Researcher: The target is a YdeI/OmpD-associated family protein from Hymenobacter.

Target sequence: MESPPFSFRAALVSEGIGDMRIQVVPVPPPVVRALGGQPNQRVLATLNGHPLRRGLLPRADGSRYLLLGQLVCRRLGFRVGDALLVTLAPDPHPDQVDLSDELTEGLDAWPEAAAAFARLTPGRQRGIAYRIDSAKRPETRLQRAMHELEQLARMG

Starting minibinder: MLKELFELFEKAVFFFIEYFDVEYDDEVNEVVNQYFNNADEKELKEKIKSFLKEMLPDLKEAIEESEDGEDDPDYKGKMRKLAKEVEEILKKFE

Predicted starting complex, target first:
């Protein structure tokens, strides 16, 4: 298997999970093996040149896939059935979490909250950042950031 | 009951990814791998239960702040149904 980044073509497919539909890009088994096959493998991906950071999610058959979701597909202009040019490389900073300004400033100002935040997994850190960033209004984002910081400080 | 919990876990996580572009990578990979590799059923049930319990307030808050009709006109309905299913299965574990 060649050194990263790996390049291949794959179709965007729709799969069912009960009554839900999800949009996924299958990753060929040779590429999965070359990336190391780690349980928590994160990758830097491009899909038709559009960058994404994702974890490789497992299936029952041992294969892996990238989960996109409808909002990402709409934002990037992808439709189910599209053939995508995919590149993958190991994420050099798999623990890096993109934090909102409100959260970053609050963590800088509140040592107890910062200590608790640092003990969380990257996934939990992303969840907190998402709750703040999903608010459209700046005052709502600030209120959510303060709430999260208060909850974090109590976890000590 | 493990299968039912796992299906709700998947729905909850995928719904967050689909509508908010948010991942719980560490938890997802650990739970999914353990489920398909026949890990200790009792420990896995407790792990999924704990995750769903923690996720439920996040889901409810997202419903309050979300907007219908922009990307999915039944978005709030789907989220409310999911939150109700999580509440119901957590009661079964009490």
């Amino acid at each position: 298997m060649e050194s990263p980044p790996f390049s291949f073509r794959a179709a965007l497919v729709s799969e069912g999970i009960g009554d839900m539909r999800i949009q996924v890009v299958p990753v060929p088994p040779p590429v999965v093996r070359a990336l190391g096959g780690q349980p928590n493998q994160r990758v830097l991906a491009t899909l038709n040149g559009h960058p994404l950071r994702r974890g490789l999610l497992p299936r029952a058959d041992g294969s892996r896939y990238l989960l996109l979701g409808q909002l990402v597909c709409r934002r990037l202009g992808f439709r189910v059935g599209d053939a995508l040019l995919v590149t993958l490389a190991p994420d050099p900073h798999p623990d890096q979490v993109d934090l909102s300004d409100e959260l970053t400033e609050g963590l800088d100002a509140w040592p107890e909250a910062a200590a608790a935040f640092a003990r969380l997994t990257p996934g939990r850190q992303r969840g907190i950042a998402y709750r703040i960033d999903s608010a459209k209004r700046p005052e709502t984002r600030l209120q959510r950031a303060m709430h999260e910081l208060e909850q974090l400080a109590r976890m000590g | 009951m493990l299968k039912e919990l796992f299906e709700l876990f998947e729905k909850a996580v995928f719904f967050f990814i689909e509508y908010f572009d948010v991942e719980y990578d560490d938890e997802v990979n650990e739970v999914v791998n353990q489920y398909f590799n026949n890990a200790d059923e009792k420990e896995l049930k407790e792990k999924i239960k704990s995750f769903l319990k923690e996720m439920l307030p996040d889901l409810k808050e997202a419903i309050e702040e979300s907007e219908d009709g922009e990307d999915d006109p039944d978005y709030k309905g789907k989220m409310r149904k999911l939150a109700k299913e999580v509440e119901e299965i957590l009661k079964k574990f009490e």

Modeller: Every structure and binding outcome here is predicted, not measured.

Researcher: Binder Asp25, in helix 2, forms salt bridges with target Arg42 and Arg126. What does D25P do to target engagement?

Modeller: Probably nothing, so the starting design remains the baseline. Pro25 rests against target Gly127 and the binder shifts. The salt bridges go, but new contacts, such as binder Tyr24 against target Leu57, may compensate.

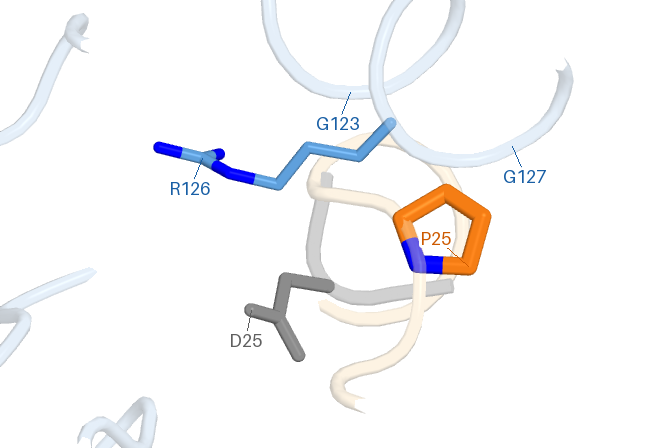
D25P near target Gly123, Arg126 and Gly127, with the old binder laid onto the new pose, the old side chain gray, the new one orange and target residues blue. Here and below, any dashes link polar atoms that lie close in one sampled model; the text goes by what most predictions agree on, which may be fewer bonds.

Researcher: Binder Phe36, in helix 2, lies against target Ala60. Would F36M leave binding unaffected?

Modeller: Yes, essentially unaffected in the prediction, and the swap is not kept. Met36 also meets Ala60, suggesting that this contact needs no aromatic ring.

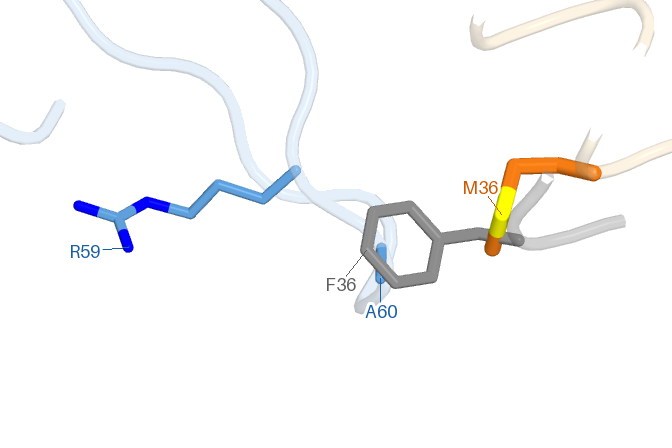
F36M beside target Arg59 and Ala60.

Researcher: In binder helix 1, Glu10 touches target Ile17 and Tyr19 grazes target Leu71. In helix 3, Glu54 pairs with target Arg124. What happens with E10V, Y19K and E54Q?

Modeller: Predicted binding gets weaker, so the baseline stands. No reliable bound arrangement emerges. Removing acids and adding a lysine may suit this arginine-rich surface poorly, but no single swap can be blamed.

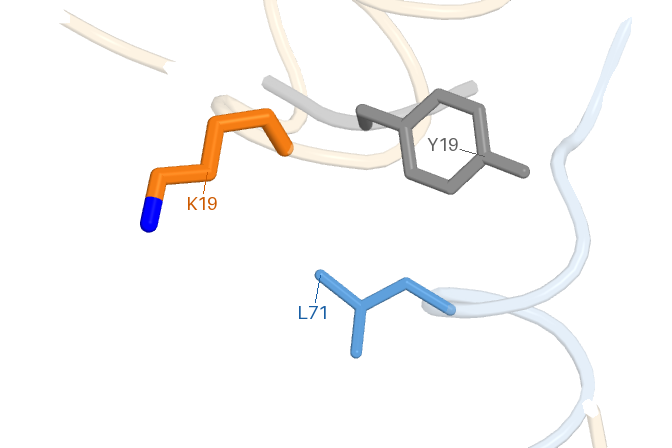
Y19K with target Leu71.

Researcher: Take those same binder residues, by target Ile17, Leu71 and Arg124, and predict engagement for E10V, Y19L and E54D.

Modeller: Probably weaker, and this design is dropped too. Its placement is too uncertain to read contacts from. Asp54 keeps its charge, so charge loss there cannot explain both results. Both designs share E10V, but both also lose Tyr19 and Glu54.

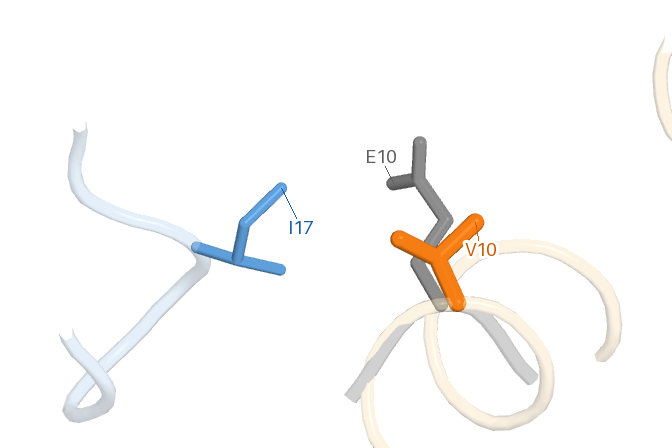
E10V with target Ile17.

Researcher: Binder Glu23, in the loop after helix 1, makes salt bridges with target Arg42 and Arg54. Is it true that E23D leaves binding unaffected?

Modeller: No, binding is predicted to rise, and this becomes the baseline. Asp23 keeps the bridge to Arg42 and lies against target Arg126. Binder Asp25 now meets target Gly55 and Leu57, hydrogen bonding to the Gly55 backbone, although binder Lys11 loses its bridge to target Asp19. The shorter acid may let the loop and the start of helix 2 sit closer.

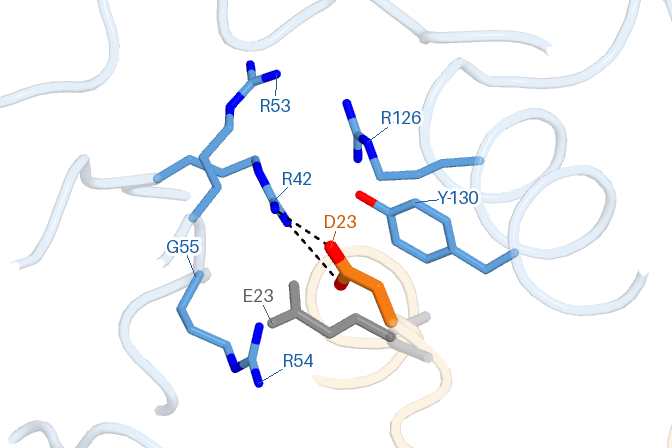
E23D among target Arg42, Arg54, Gly55 and Arg126.

Researcher: Binder Phe20 now skims target Leu71, binder Asp26 pairs with target Arg42, and binder Phe36 touches target Arg59 and Ala60. What happens with F20W, D26Y and F36L?

Modeller: Predicted binding is roughly unchanged, and the baseline stays. Trp20 meets target Tyr130, Tyr26 hydrogen bonds to target Asp95 and touches Thr121 and Pro122, and Leu36 retains Ala60. Binder Asp25 loses its bond to target Gly55, so gains and losses may cancel.

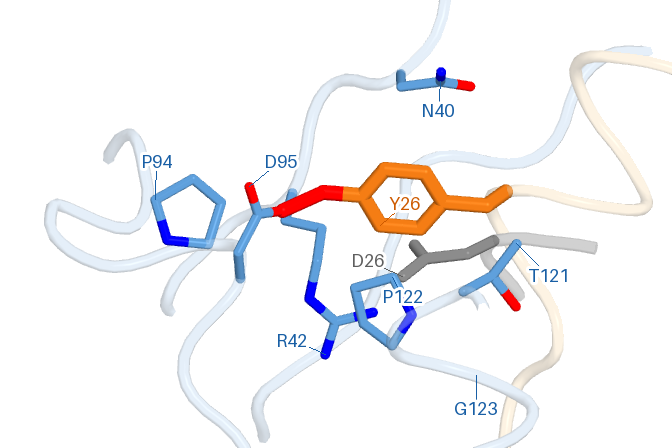
D26Y near target Arg42, Asp95, Thr121 and Pro122.

Researcher: Binder Asn33, in helix 2, brushes target Pro39, Pro58 and Arg64, while binder Phe36 rests on target Arg59 and Ala60. Predict engagement for N33R with F36M.

Modeller: Probably no change, and neither is kept. Arg33 only grazes Pro39, and Met36 touches Ala60. The arginine seems to find no useful partner.

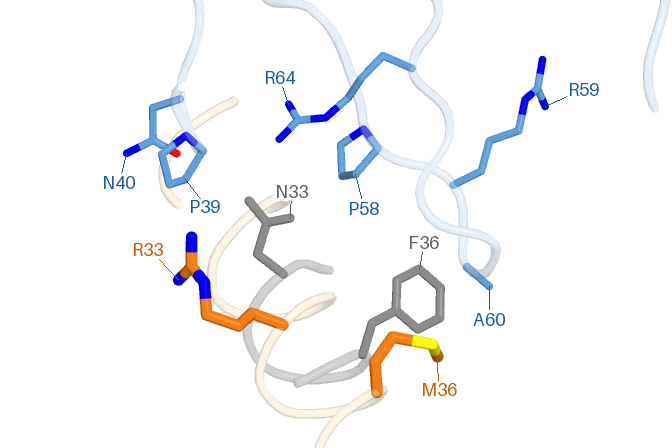
N33R and F36M near target Pro39, Pro58, Arg59 and Ala60.

Researcher: Binder Asn29, in helix 2, touches target Asn40 and Pro58 and hydrogen bonds to the target's Leu56 backbone. Would N29F leave binding unaffected?

Modeller: Yes, essentially, as modelled, so the baseline holds. The binder shifts and Phe29 lies against target Asn40, Gly55 and Leu57. Contacts regained by helix 1 may offset the hydrogen bonds lost at binder positions 25 and 29.

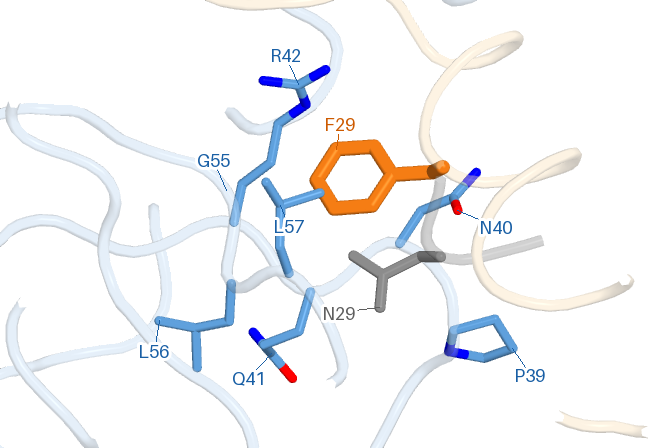
N29F near target Asn40, Gly55, Leu56 and Leu57.

Researcher: Binder Asp23 and Asp26 both pair with target Arg42, and Glu61, in binder helix 3, just reaches target Arg131. What happens with D23E, D26G and E61Q?

Modeller: Binding is expected to weaken, so the baseline stays. There is no dependable model of the complex. Undoing the favorable E23D plausibly contributes, and glycine may loosen helix 2 while removing an acid, but the effects are not separated.

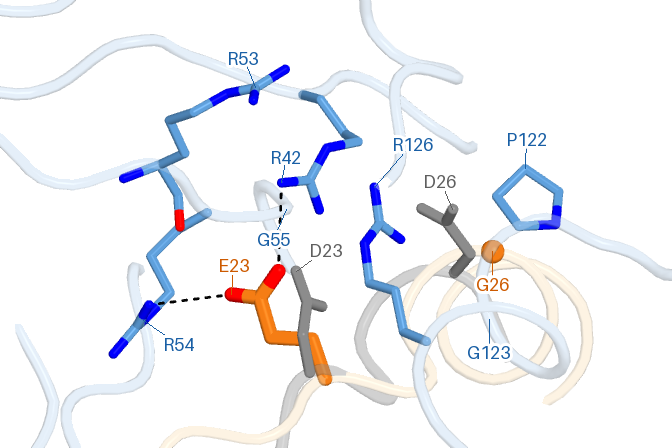
D23E and D26G with target Arg42, Arg54 and Arg126.

Researcher: Binder Lys11, in helix 1, lightly touches target Ile17, Gly18 and Met20. Predict the consequence of K11I.

Modeller: Probably no change in engagement, and it is not carried forward. Ile11 makes the same glancing contacts, so it apparently buries too little hydrophobic surface to help.

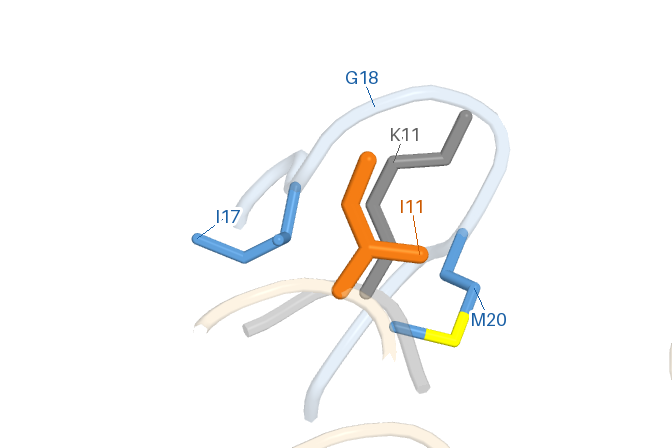
K11I beside target Ile17, Gly18 and Met20.

Researcher: Binder Phe20, ending helix 1, grazes target Leu71, and Glu27, in helix 2, grazes target Gly123 and Arg124. Would F20H with E27Y leave binding unaffected?

Modeller: No, predicted binding drops, and both are discarded. The binder cannot be placed with confidence, and the faint original contacts do not explain why.

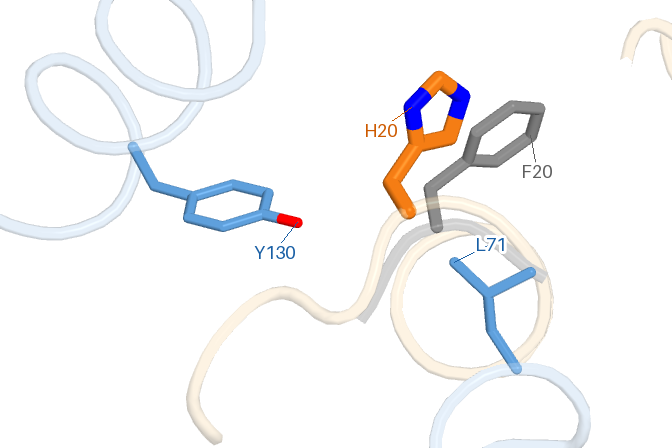
F20H with target Leu71 and Tyr130.

Researcher: Binder Glu18, in helix 1, lies against target Gly69 and Gln70 and hydrogen bonds to target Gln23 and the Gln70 backbone. What happens with E18Y?

Modeller: Predicted binding improves, and E18Y joins E23D in the baseline. Tyr18 still bonds to Gln23, keeps the backbone-to-backbone bond with Gln70, and now also presses against target Ile22 and Gln23. The ring probably covers more surface while preserving polar bonding, outweighing a lost bridge between binder Asp21 and target Arg54.

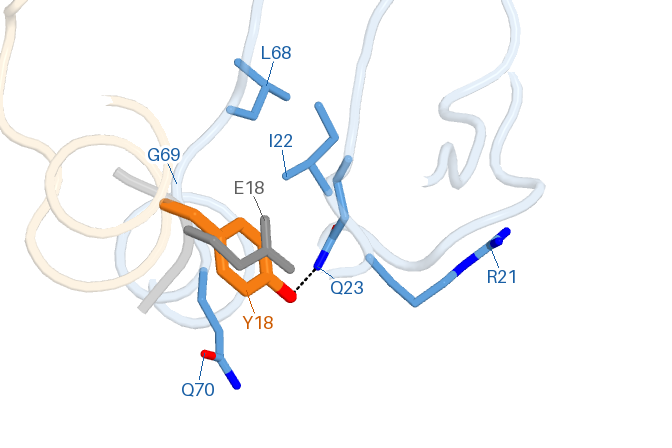
E18Y among target Ile22, Gln23, Gly69 and Gln70.

Researcher: Binder Asp25 pairs with target Arg54 and bonds to the Gly55 backbone. Binder Asn29 bonds to the target's Leu56 backbone, and binder Glu54 pairs with target Arg124. Predict engagement for D25E, N29F and E54M.

Modeller: Probably far weaker, so the baseline is unchanged. No trustworthy bound position emerges. N29F alone and D25P alone are tolerated on earlier baselines, so the cost may come from losing Glu54 or from disturbing several polar contacts together.

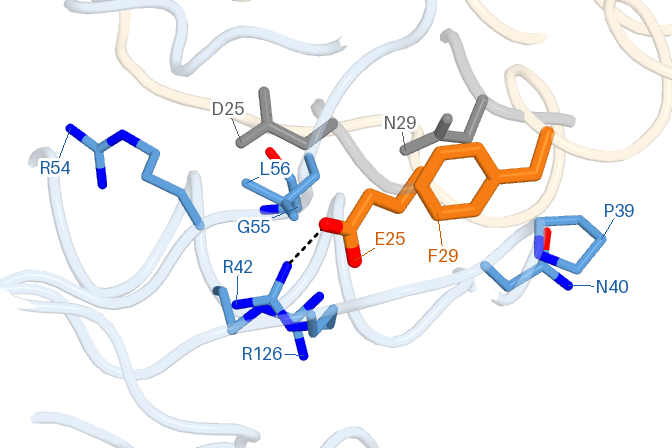
D25E and N29F with target Asn40, Arg54, Gly55 and Leu56.

Researcher: Binder Phe36 touches target Arg59 and Ala60, while Tyr75, in binder helix 4, has no consistent target contact. Would F36N with Y75I leave binding unaffected?

Modeller: No, binding is predicted to rise, and both enter the baseline. Neither new residue holds a lasting contact in this design, though the backbone of binder Val22 gains a hydrogen bond to target Arg54. The benefit may be indirect, and the contacts do not show which swap is responsible.

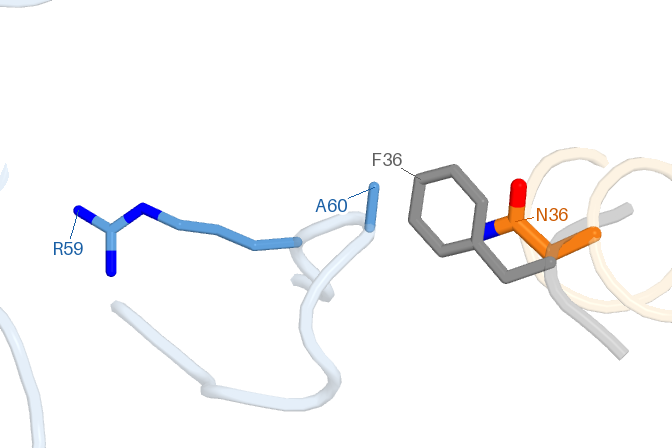
F36N with target Arg59 and Ala60.

Researcher: Binder Tyr19 now rests against target Gln70. What happens with Y19F?

Modeller: Very little in predicted binding, so Tyr19 stays. Phe19 makes the same contact, suggesting that the hydroxyl is dispensable.

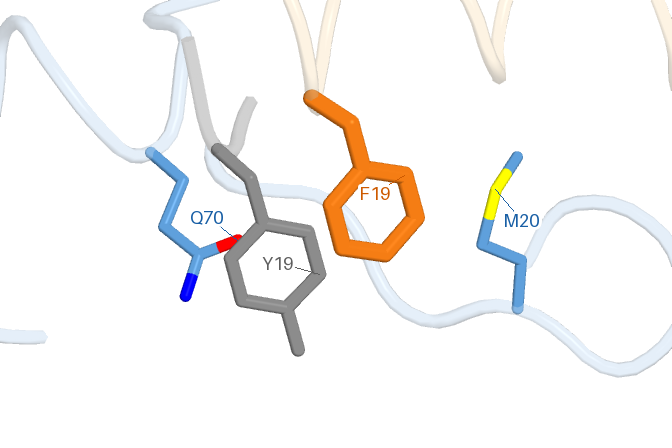
Y19F near target Met20 and Gln70.

Researcher: Binder Lys11 brushes target Asp19 and Met20, and Phe14, also in helix 1, lies against target Ile17, Leu57 and Leu67. Binder Asn29 hydrogen bonds to target Asn40 and the Leu56 backbone. Predict engagement for K11E, F14L and N29S.

Modeller: Probably stronger, and all three are kept. Glu11 meets target Ile17 and Gly18, Leu14 retains Ile17 and Leu67, and Ser29 touches target Pro58. Binder Tyr18 also reaches target Leu68. Smaller side chains at 14 and 29 may let the helices settle more snugly, but no swap can be credited alone.

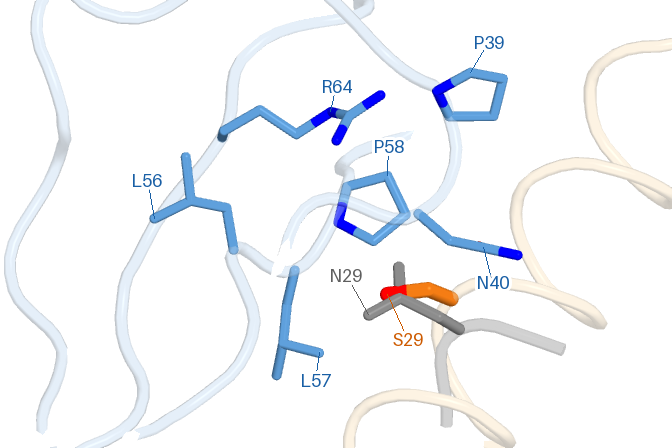
N29S near target Asn40, Leu56, Leu57 and Pro58.

Researcher: Which design is best overall?

Modeller: The one carrying K11E, F14L, E18Y, E23D, N29S, F36N and Y75I. It is predicted to bind far better than the start, with a confidently modelled interface.

Final sequence: MLKELFELFEEAVLFFIYYFDVDYDDEVSEVVNQYNNNADEKELKEKIKSFLKEMLPDLKEAIEESEDGEDDPDIKGKMRKLAKEVEEILKKFE

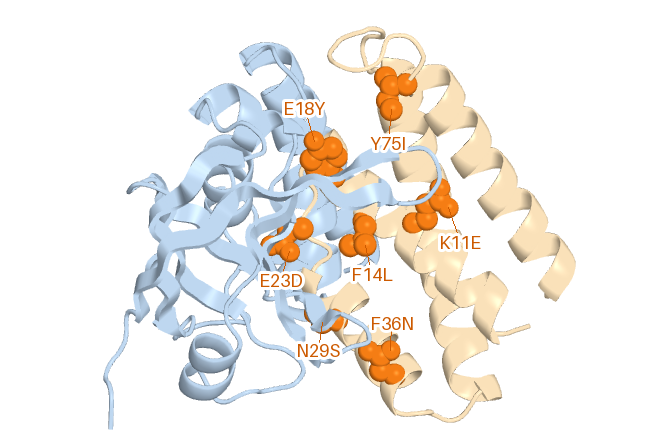
The whole final complex, with the target pale blue, the binder pale orange and side chains that differ from the start as orange spheres.

Researcher: What does this target want from a binder?

Modeller: The predictions favor a hydrophobic helix face followed by an acidic stretch. Binder Leu14, Phe15 and Ile17 cover target Ile17, Met20 and Leu67, while binder Phe16, Phe20 and Val22 meet target Tyr130. Binder Asp21, Asp23, Asp25 and Asp26 engage the target's Arg42, Arg54 and Arg126 cluster. Further out, binder Glu54, Asp58 and Glu65 pair with target Arg124, Arg131 and Arg144.

The clearest individual preferences are tyrosine at binder position 18, which both packs and hydrogen bonds, and the shorter acid at 23. Binder Glu11, Leu14 and Ser29 are favored only as a group, as are Asn36 and Ile75. In the final model, Asn36 bonds to the target's Arg59 backbone and Ile75 touches target Met20.

Hydrophobic swaps alone at binder positions 11 and 29 bring no predicted gain. The predictions argue against combinations that strip or resize several acids facing the arginines, and against F20H with E27Y. Every design that replaces binder Glu54 fares worse, always alongside other swaps, so keeping it is the cautious choice.